A helix bearing both positive charges and greasy side chains, beside a loop rich in acidic groups, poses two chemical problems at once. A binder must cover the nonpolar surface, and it must offer the charged groups partners to replace the water they lose. The site considered here is of this kind, and belongs to a TrkA-N domain-containing protein from Clostridium. The binder is an antibody Fv. All structures and binding outcomes below come from computational prediction, not from measurement.

Target sequence: MYNAIIGTGIFTKLLIENFIESNKNIILISNKDDLEKFKNDTSIIKKSLDIKNSKLIRYEILSKNYSKTIIYTDNDMLTLMLAESLKDIDNIYAIFNSKSINKLVTSNCNCLFIDEIFKKYFNEEIL

Starting design: VH: EVQLVESGGGLVQPGGSLRLSCAASGFTFSEYRMHWVRQAPGKGLEWVAAIKADTGNTYYADSVKGRFTISADTSKNTAYLQMNSLRAEDTAVYYCSRLSQPKLLDVWGQGTLVTVSS VL: DIQMTQSPSSLSASVGDRVTITCRASQDIFDLLAWYQQKPGKAPKLLIYSASTLQSGVPSRFSGSRSGTDFTLTISSLQPEDFATYYCQQYFEYPWTFGQGTKVEIK

Backbone model:
């Protein structure tokens, strides 16, 4: 059974490494230009879809039976749009770069905020 | 054998409350999404509410939002529909159903009648 | 919300007739459409999902098709047990919506 990562961002390679190290199967779904950055990664399946088309992405997730779906892009507004379109679907996780987007989140989602996670870790480990 | 059995329907006055139950057997309740669908006498089907049993996330039709609350007790394999501030237009047979991907609503209960009349 | 417009609202047919029921979605739902059969006093029964996939145990005389946002349920040779009300339903997004139903009656 596959896990899906929708979009790419600065930490996408790290996300992929974590899944592979956990012996999990991955499909990376993004636009063609994003996927070019991963052309040499033979450990994952890549699928080109227009991730700005939230209805198309919603159909992909509804028609396939992914174990977990991770939404992570370099644009928090795009991540938000996709997360809102998928808010009723099981096992959807949204990773945002900044907690400031949280003011716009209208559903109880499995949301992660990179800046908040870093701040908590910094406080616990250094301060 | 997979089964769903509704209960708790009856006659109630406008403004009153009822709690419907949907007892499930023959499957792992926490792995499925449960739905309530209603049908007014002589009318078509209307989706009412859904719950993801594992996360507790809930979804409602606009016609019932704020008045109805769907819930689940995985230890009892039972979904509930708490209906408050009942109106005459809530009079219907209420069915519970299970979402089975990709087969959609493949298992339905027999229905329980709710009559809202003064 | 996605509106499902079903037609006809009723029809009369004889055993052996070919029956066609249509359903139109107000926006693209891809193939995420189901057909249900309901007999008086009974719960709905799933016939078809994903627009054209027969539910297990459903006779092969039932079929479904899609052309864009137009969907069709066909009964190739109507049987006595097929006299019922039929509903389409989209499951692309909440709120899930049903067509208003088509009652198939004995001529």
């Amino acid at each position: 059974m596959y896990n899906a990562i929708i979009g790419t961002g600065i930490f996408t390679k790290l996300l992929i490494e974590n899944f592979i190290e956990s012996n999990k199967n991955i499909i990376l779904i993004s636009n063609k230009d994003d996927l070019e950055k991963f052309k040499n990664d033979t450990s994952i399946i890549k699928k080109s879809l227009d991730i700005k088309n939230s209805k198309l992405i919603r159909y992909e997730i509804l028609s396939k039976n992914y174990s977990k779906t991770i939404i992570y892009t370099d644009n928090d507004m795009l991540t938000l749009m996709l997360a809102e379109s998928l808010k009723d679907i099981d096992n959807i996780y949204a990773i945002f770069n900044s907690k400031s987007i949280n003011k716009l989140v209208t559903s109880n989602c499995n949301c992660l905020f990179i800046d908040e996670i870093f701040k908590k870790y910094f406080n616990e480990e250094i301060l | 054998e997979v089964q769903l059995v509704e209960s708790g329907g009856g006659l109630v006055q406008p403004g009153g409350s009822l709690r419907l139950s949907c007892a499930a057997s023959g499957f792992t309740f926490s792995e499925y999404r449960m739905h309530w669908v209603r049908q007014a006498p002589g009318k078509g089907l209307e989706w009412v509410a859904a719950i993801k049993a594992d996360t507790g996330n809930t979804y409602y039709a606009d016609s019932v939002k704020g008045r109805f609350t769907i819930s689940a007790d995985t230890s009892k394999n039972t979904a509930y529909l708490q209906m408050n501030s009942l109106r005459a237009e809530d009079t219907a047979v209420y069915y519970c159903s299970r979402l089975s991907q990709p087969k959609l609503l493949d298992v339905w209960g027999q229905g329980t009648l709710v009559t809202v009349s003064s | 919300d996605i509106q499902m417009t079903q037609s006809p609202s009723s029809l009369s047919a004889s055993v052996g007739d070919r029956v066609t029921i249509t359903c139109r979605a107000s926006q693209d739902i891809f193939d995420l459409l189901a057909w249900y059969q309901q007999k008086p006093g009974k719960a709905p029964k799933l016939l078809i999902y994903s627009a054209s996939t027969l539910q297990s145990g459903v006779p092969s005389r039932f079929s479904g098709s899609r052309s864009g946002t137009d969907f069709t349920l066909t009964i190739s040779s109507l049987q006595p047990e097929d006299f019922a009300t039929y509903y389409c339903q989209q499951y692309f997004e909440y709120p899930w919506t049903f067509g208003q139903g088509t009652k198939v009656e004995i001529k």

Residues are numbered sequentially along each chain, not by an antibody convention. Binder residues are marked HC (heavy chain) or LC (light chain), and unmarked residues belong to the target.

In the starting design, the light chain covers the helix. LC F30, LC L32 and LC F92 surround Y59 and between them reach K55, L56, R58 and L62, while LC Q27 hydrogen-bonds to K55 and LC D31 to Y59. At the acidic loop, HC R33 and HC K52 form salt bridges with D90, and HC Y59 and LC Y94 rest against D88.

## Round 1: LC F30Y + LC Y91D

This pair is predicted to diminish binding greatly, and the variant has no reliable pose. LC F30, in CDR-L1, originally lies against K55, L56 and Y59, while LC Y91, in CDR-L3, grazes L62. Both mutations bring polar groups toward nonpolar surface, where shedding water may be costly, but either could be responsible. The starting design is retained.

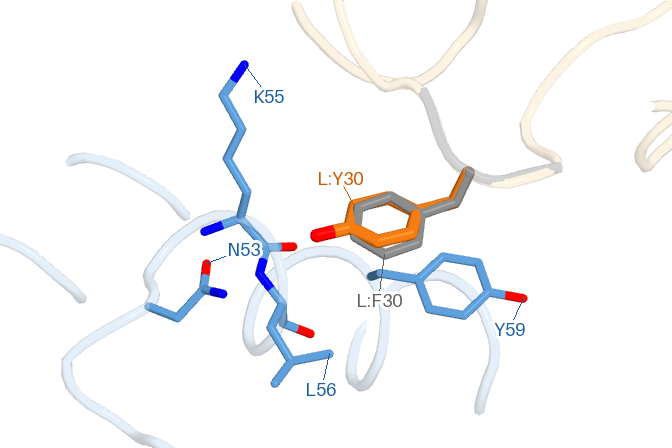
LC F30Y overlaid on the earlier pose near K55, L56 and Y59, with the old side chain gray, the new one orange and target residues blue. Dashes in these pictures mark polar contacts in a single prediction; only those that persist from model to model count as bonds in the text.

## Round 2: LC F30L + LC F92D

Predicted affinity is far lower than for the starting design, and the binder cannot be placed with confidence. LC F92 normally packs against K55, R58 and Y59, and its backbone hydrogen-bonds to R58. Aspartate might seem a good match for two basic residues, but lysine and arginine also have long hydrocarbon stems that a ring can cover. Removing two rings probably strips away much of this packing.

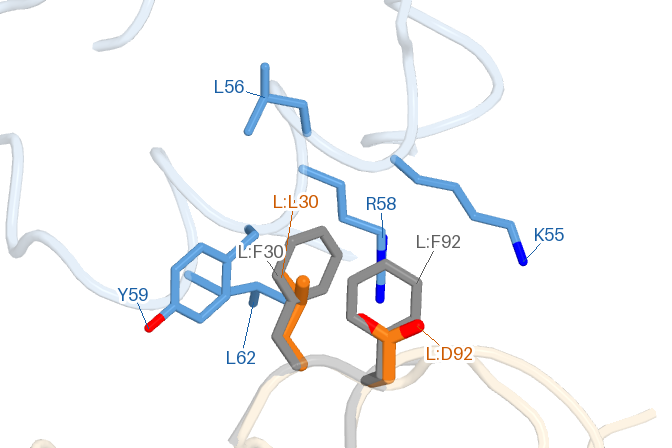
LC F92D and LC F30L overlaid on the earlier pose beside K55, L56, R58, Y59 and L62.

## Round 3: LC D28E + LC Y94W

These mutations leave predicted affinity essentially unchanged. LC E28 just reaches K55, where the shorter aspartate had no lasting contact. LC W94 keeps the packing on D88 and adds a hydrogen bond to it. An extra bond need not help, perhaps because an exposed carboxylate is already well served by water. Neither mutation is kept.

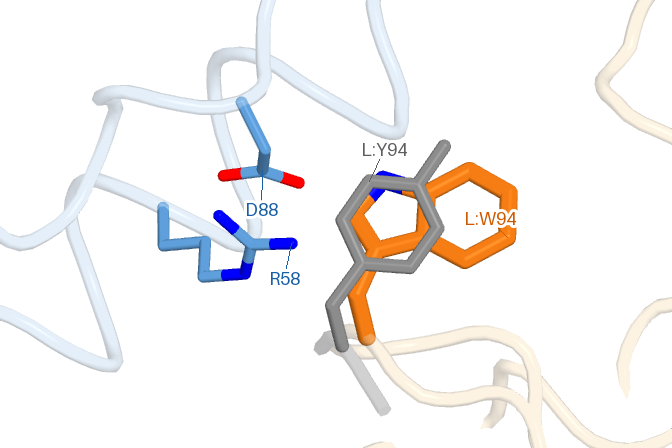
LC Y94W with target residues R58 and D88.

## Round 4: LC D28W + LC L32M

Here predicted affinity falls steeply, and no dependable pose emerges. LC D28 has no stable contact to lose, whereas LC L32 sits against Y59 and L62. Flexible methionine may fit there less well than branched leucine, or the bulky tryptophan may disturb CDR-L1. The starting design remains the best design so far.

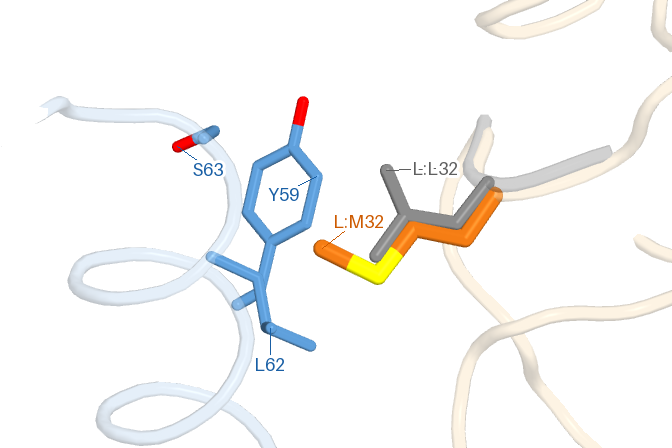
LC L32M overlaid on the earlier pose near Y59, L62 and S63.

## Round 5: HC K52S + LC W96F

The combination is predicted to boost binding. In CDR-H2, the salt bridge and packing of HC K52 on D90 give way to a hydrogen bond from serine. LC position 96 makes no steady target contact with either ring. A short hydroxyl side chain may satisfy D90 without the cost of immobilizing a lysine, although an indirect contribution from LC W96F cannot be excluded. Both are carried forward.

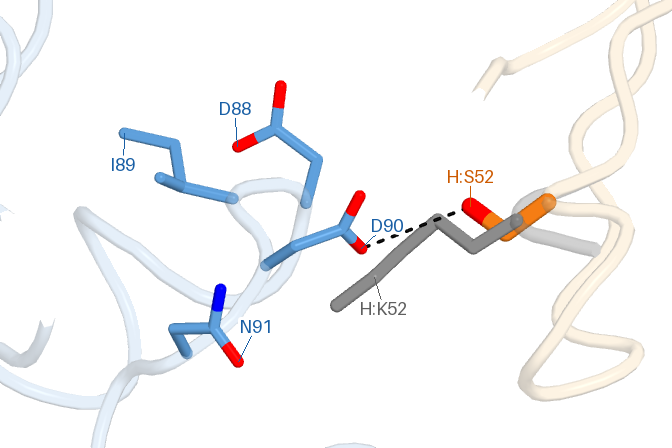
HC K52S beside D88, I89, D90 and N91.

## Round 6: LC F92L + LC Y94F

Predicted affinity is lower than for the round 5 design, which stays in place. LC L92 preserves the contacts with K55 and R58, including the backbone hydrogen bond, but misses Y59. LC F94 still packs on D88. The pose shifts, so that HC A53 and HC D54 engage the loop around D90 while HC K103 loses its packing on L62. Weaker coverage of the helix is a plausible cause.

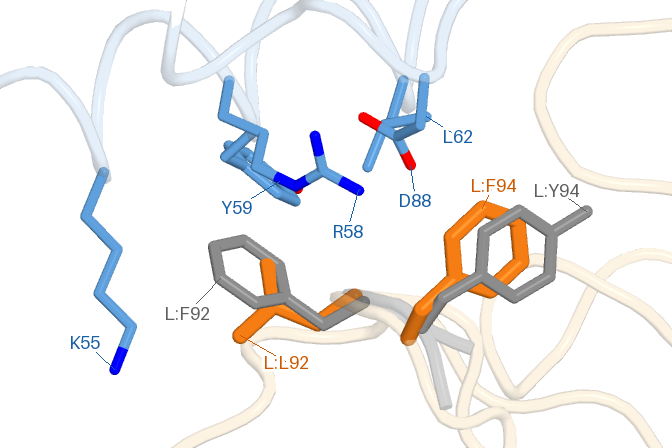
LC F92L and LC Y94F with K55, R58, Y59, L62 and D88.

## Round 7: LC L32Y + LC F92Q

A large drop in binding is predicted, with no trustworthy pose. Both original side chains pack on Y59. Tyrosine may crowd the space that LC L32 fills beside L62, and glutamine replaces the broad face of LC F92 with a polar amide. Both mutations are discarded.

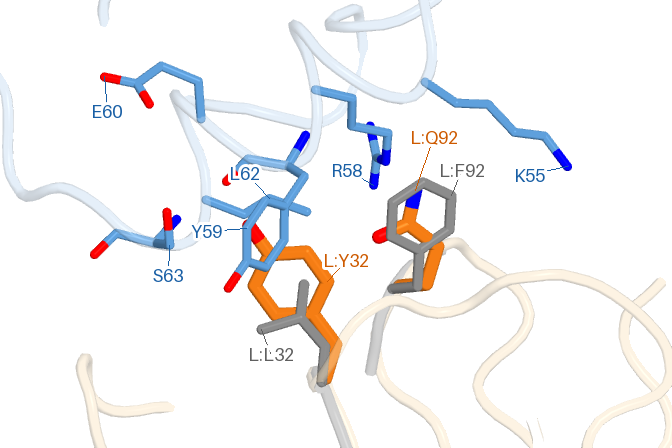
LC F92Q and LC L32Y overlaid on the earlier pose along the helix, including K55, R58, Y59 and L62.

## Round 8: HC R33S + HC N57L + HC Y59S

Together these are predicted to diminish binding. HC S33 hydrogen-bonds to D90, but lacks the arginine's salt bridge and its bond to the D88 backbone. HC L57 packs on K87, where asparagine only brushed N108, and HC S59 gives up the packing on D88. HC D54 gains contacts with D90 and N91, while LC Q27 loses its bond to K55. The new contacts apparently do not repay the losses, and the round 5 design stands.

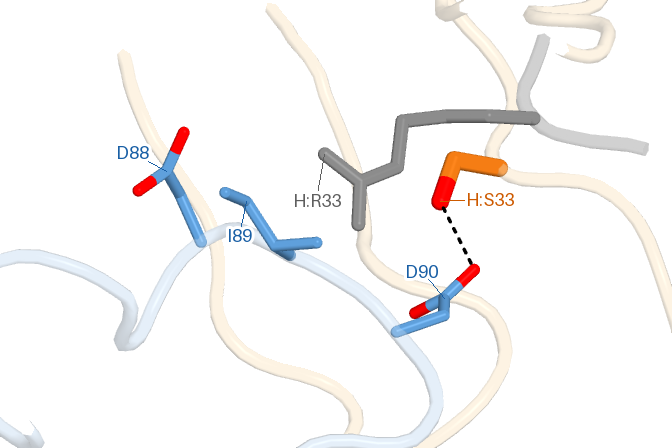
HC R33S facing D88, I89 and D90.

## Round 9: HC N57Q + LC Y91M

This variant also has lower predicted affinity and is set aside. The faint contacts of HC N57 with N108 and of LC Y91 with L62 both disappear. HC Y59 gains a hydrogen bond to the D88 backbone, but the bond from LC Q27 to K55 is lost again. These small changes offer no clear explanation.

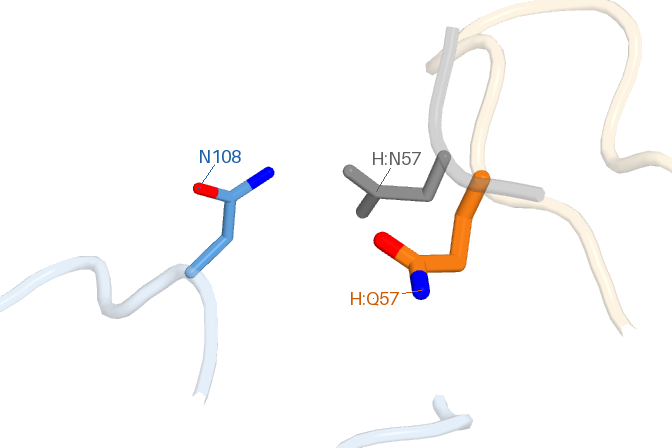
HC N57Q with target residue N108.

## Round 10: HC E31D + HC K103Q

Predicted affinity is higher, and this becomes the best design so far. HC position 31, in CDR-H1, stays clear of the target. In CDR-H3, HC Q103 packs on L62 as the lysine did, so the contacts alone do not account for the gain. One possibility is that a neutral side chain is easier to accommodate against leucine, near a positively charged helix.

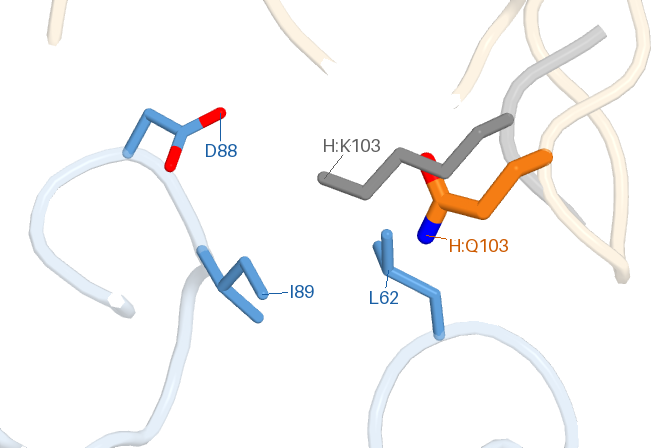
HC K103Q near L62, D88 and I89.

## Round 11: HC R33K + HC Y59S + LC Y91V

The three mutations are predicted to boost binding over the round 10 design, and all are kept. HC K33 only skims D88, I89 and D90, giving up the arginine's salt bridge and hydrogen bond. HC S59 barely reaches D88, and LC V91 grazes L62 as tyrosine did. The gain appears elsewhere: HC T55 now packs on D90 and hydrogen-bonds to it. Smaller neighbors may let CDR-H2 settle against the loop. HC Y59S also featured in round 8, so its presence alone does not decide the outcome.

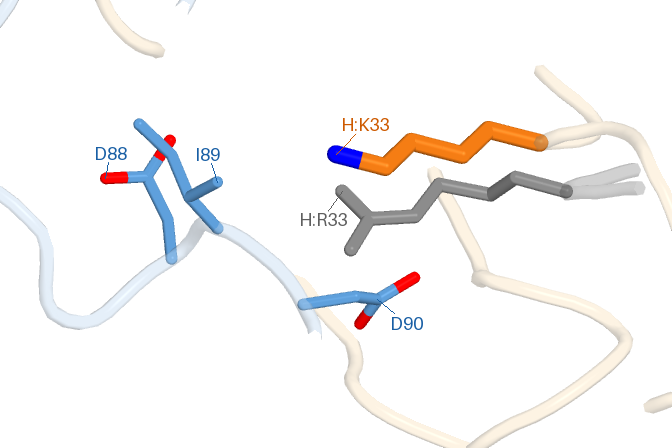
HC R33K next to D88, I89 and D90.

## Round 12: HC P102D + LC F30L

Against the round 11 design, predicted affinity is far lower, and the pose is unresolved. HC P102 lightly touches L62 and S63, and aspartate there would add charge and loosen CDR-H3. Leucine at LC position 30 stays nonpolar but lacks the flat ring that spans K55, L56 and Y59. Either could matter, and neither is kept.

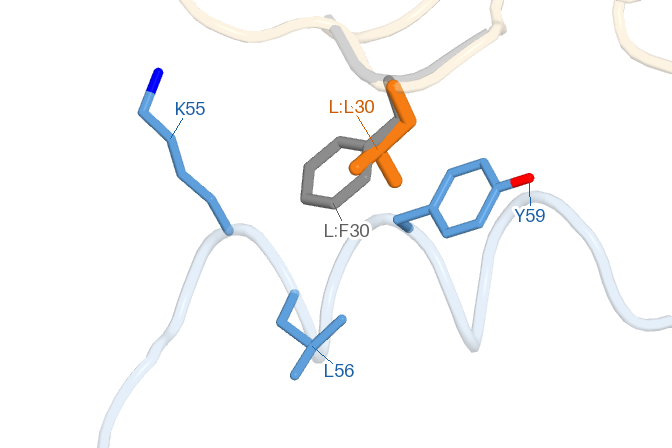
LC F30L overlaid on the earlier pose near K55, L56 and Y59.

## Round 13: HC S52G + LC F30L + LC F92R

This set is predicted to diminish binding severely, again without a credible pose. Glycine removes the hydroxyl that bonds to D90. Arginine replaces LC F92, which by now also reaches L62, and would bring positive charge toward K55 and R58. With LC F30 changed too, both halves of the interface are probably compromised.

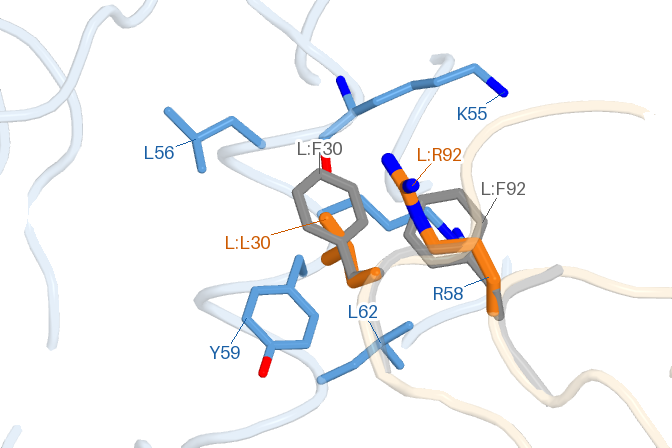
LC F92R and LC F30L overlaid on the earlier pose beside K55, L56, R58, Y59 and L62.

## Round 14: HC S52T + HC N57G + LC F30L

Predicted affinity is once more far below that of the best design so far, and the placement is uncertain. Threonine retains a hydroxyl but adds a methyl near D90, and glycine removes the hydrogen bond that HC N57 now makes to the D88 backbone. All four variants containing LC F30L fare very poorly, which points to the ring's importance, though the mutation is never tested alone.

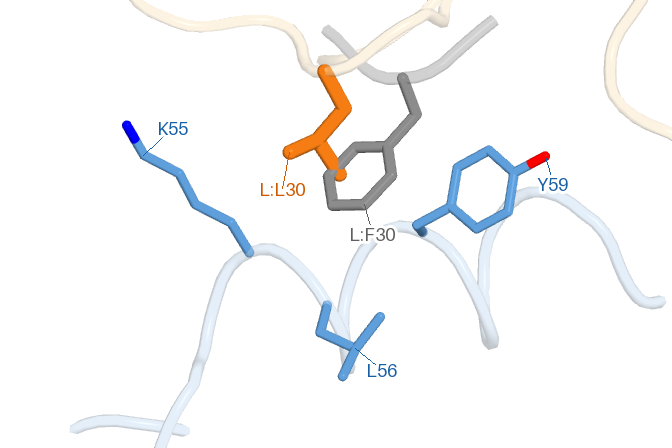
LC F30L with K55, L56 and Y59.

## Round 15: HC Q101W + LC D31M

The pair is predicted to diminish binding sharply. HC W101 packs on K64 and N65 and hydrogen-bonds to the K64 backbone, where glutamine made only glancing contact. LC M31, however, barely meets Y59, losing the aspartate's hydrogen bond and packing. The pose shifts, separating HC T55 from D90 and breaking the bond between LC Q27 and K55. The new foothold seems to be outweighed by these losses.

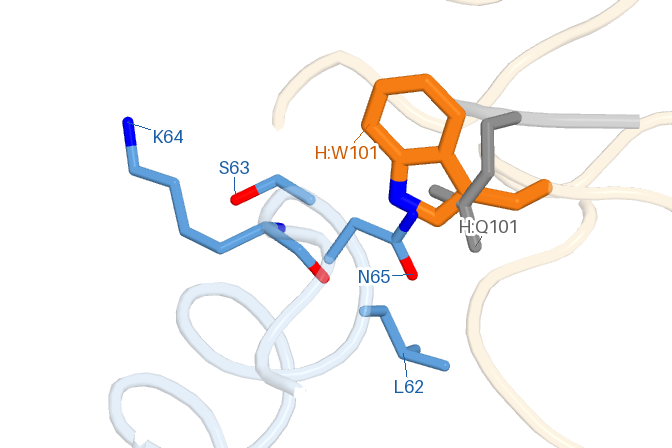
HC Q101W beside L62, S63, K64 and N65.

## What the predictions favor

The best design overall comes from round 11. It carries HC E31D + HC R33K + HC K52S + HC Y59S + HC K103Q + LC Y91V + LC W96F. Its interface is modelled with confidence, and its predicted affinity is far higher than that of the starting design.

Final design: VH: EVQLVESGGGLVQPGGSLRLSCAASGFTFSDYKMHWVRQAPGKGLEWVAAISADTGNTSYADSVKGRFTISADTSKNTAYLQMNSLRAEDTAVYYCSRLSQPQLLDVWGQGTLVTVSS VL: DIQMTQSPSSLSASVGDRVTITCRASQDIFDLLAWYQQKPGKAPKLLIYSASTLQSGVPSRFSGSRSGTDFTLTISSLQPEDFATYYCQQVFEYPFTFGQGTKVEIK

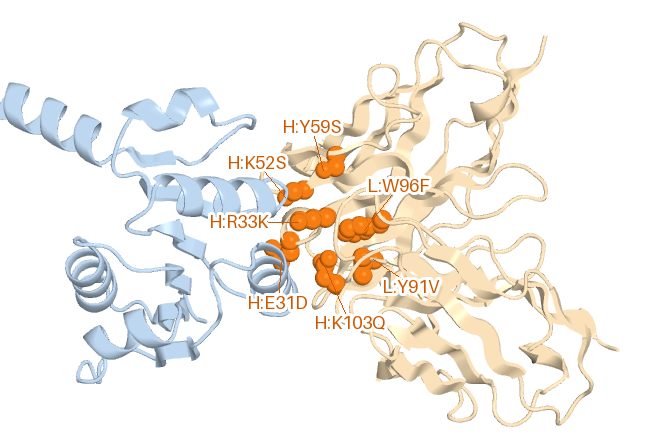
The final complex, with the target pale blue, the binder pale orange and side chains that differ from the start shown as orange spheres.

On the helix, the predictions favor nonpolar coverage around Y59: phenylalanine at LC positions 30 and 92, and leucine at LC position 32. Polar partners border this patch, with LC D31 bonding to Y59 and LC Q27 to K55, while neutral HC Q103 rests on L62. At the acidic loop, they favor small, neutral hydrogen-bonding groups: HC S52 and HC T55 for D90, and HC N57 for the D88 backbone. An aromatic ring at LC position 94 covers D88.

Because mutations are tested in groups, these preferences are inferences. The predictions argue against replacing the helix-facing phenylalanines with smaller, polar or charged side chains, assuming that an acidic loop requires salt bridges, and adding bulk at the rim at the expense of established contacts.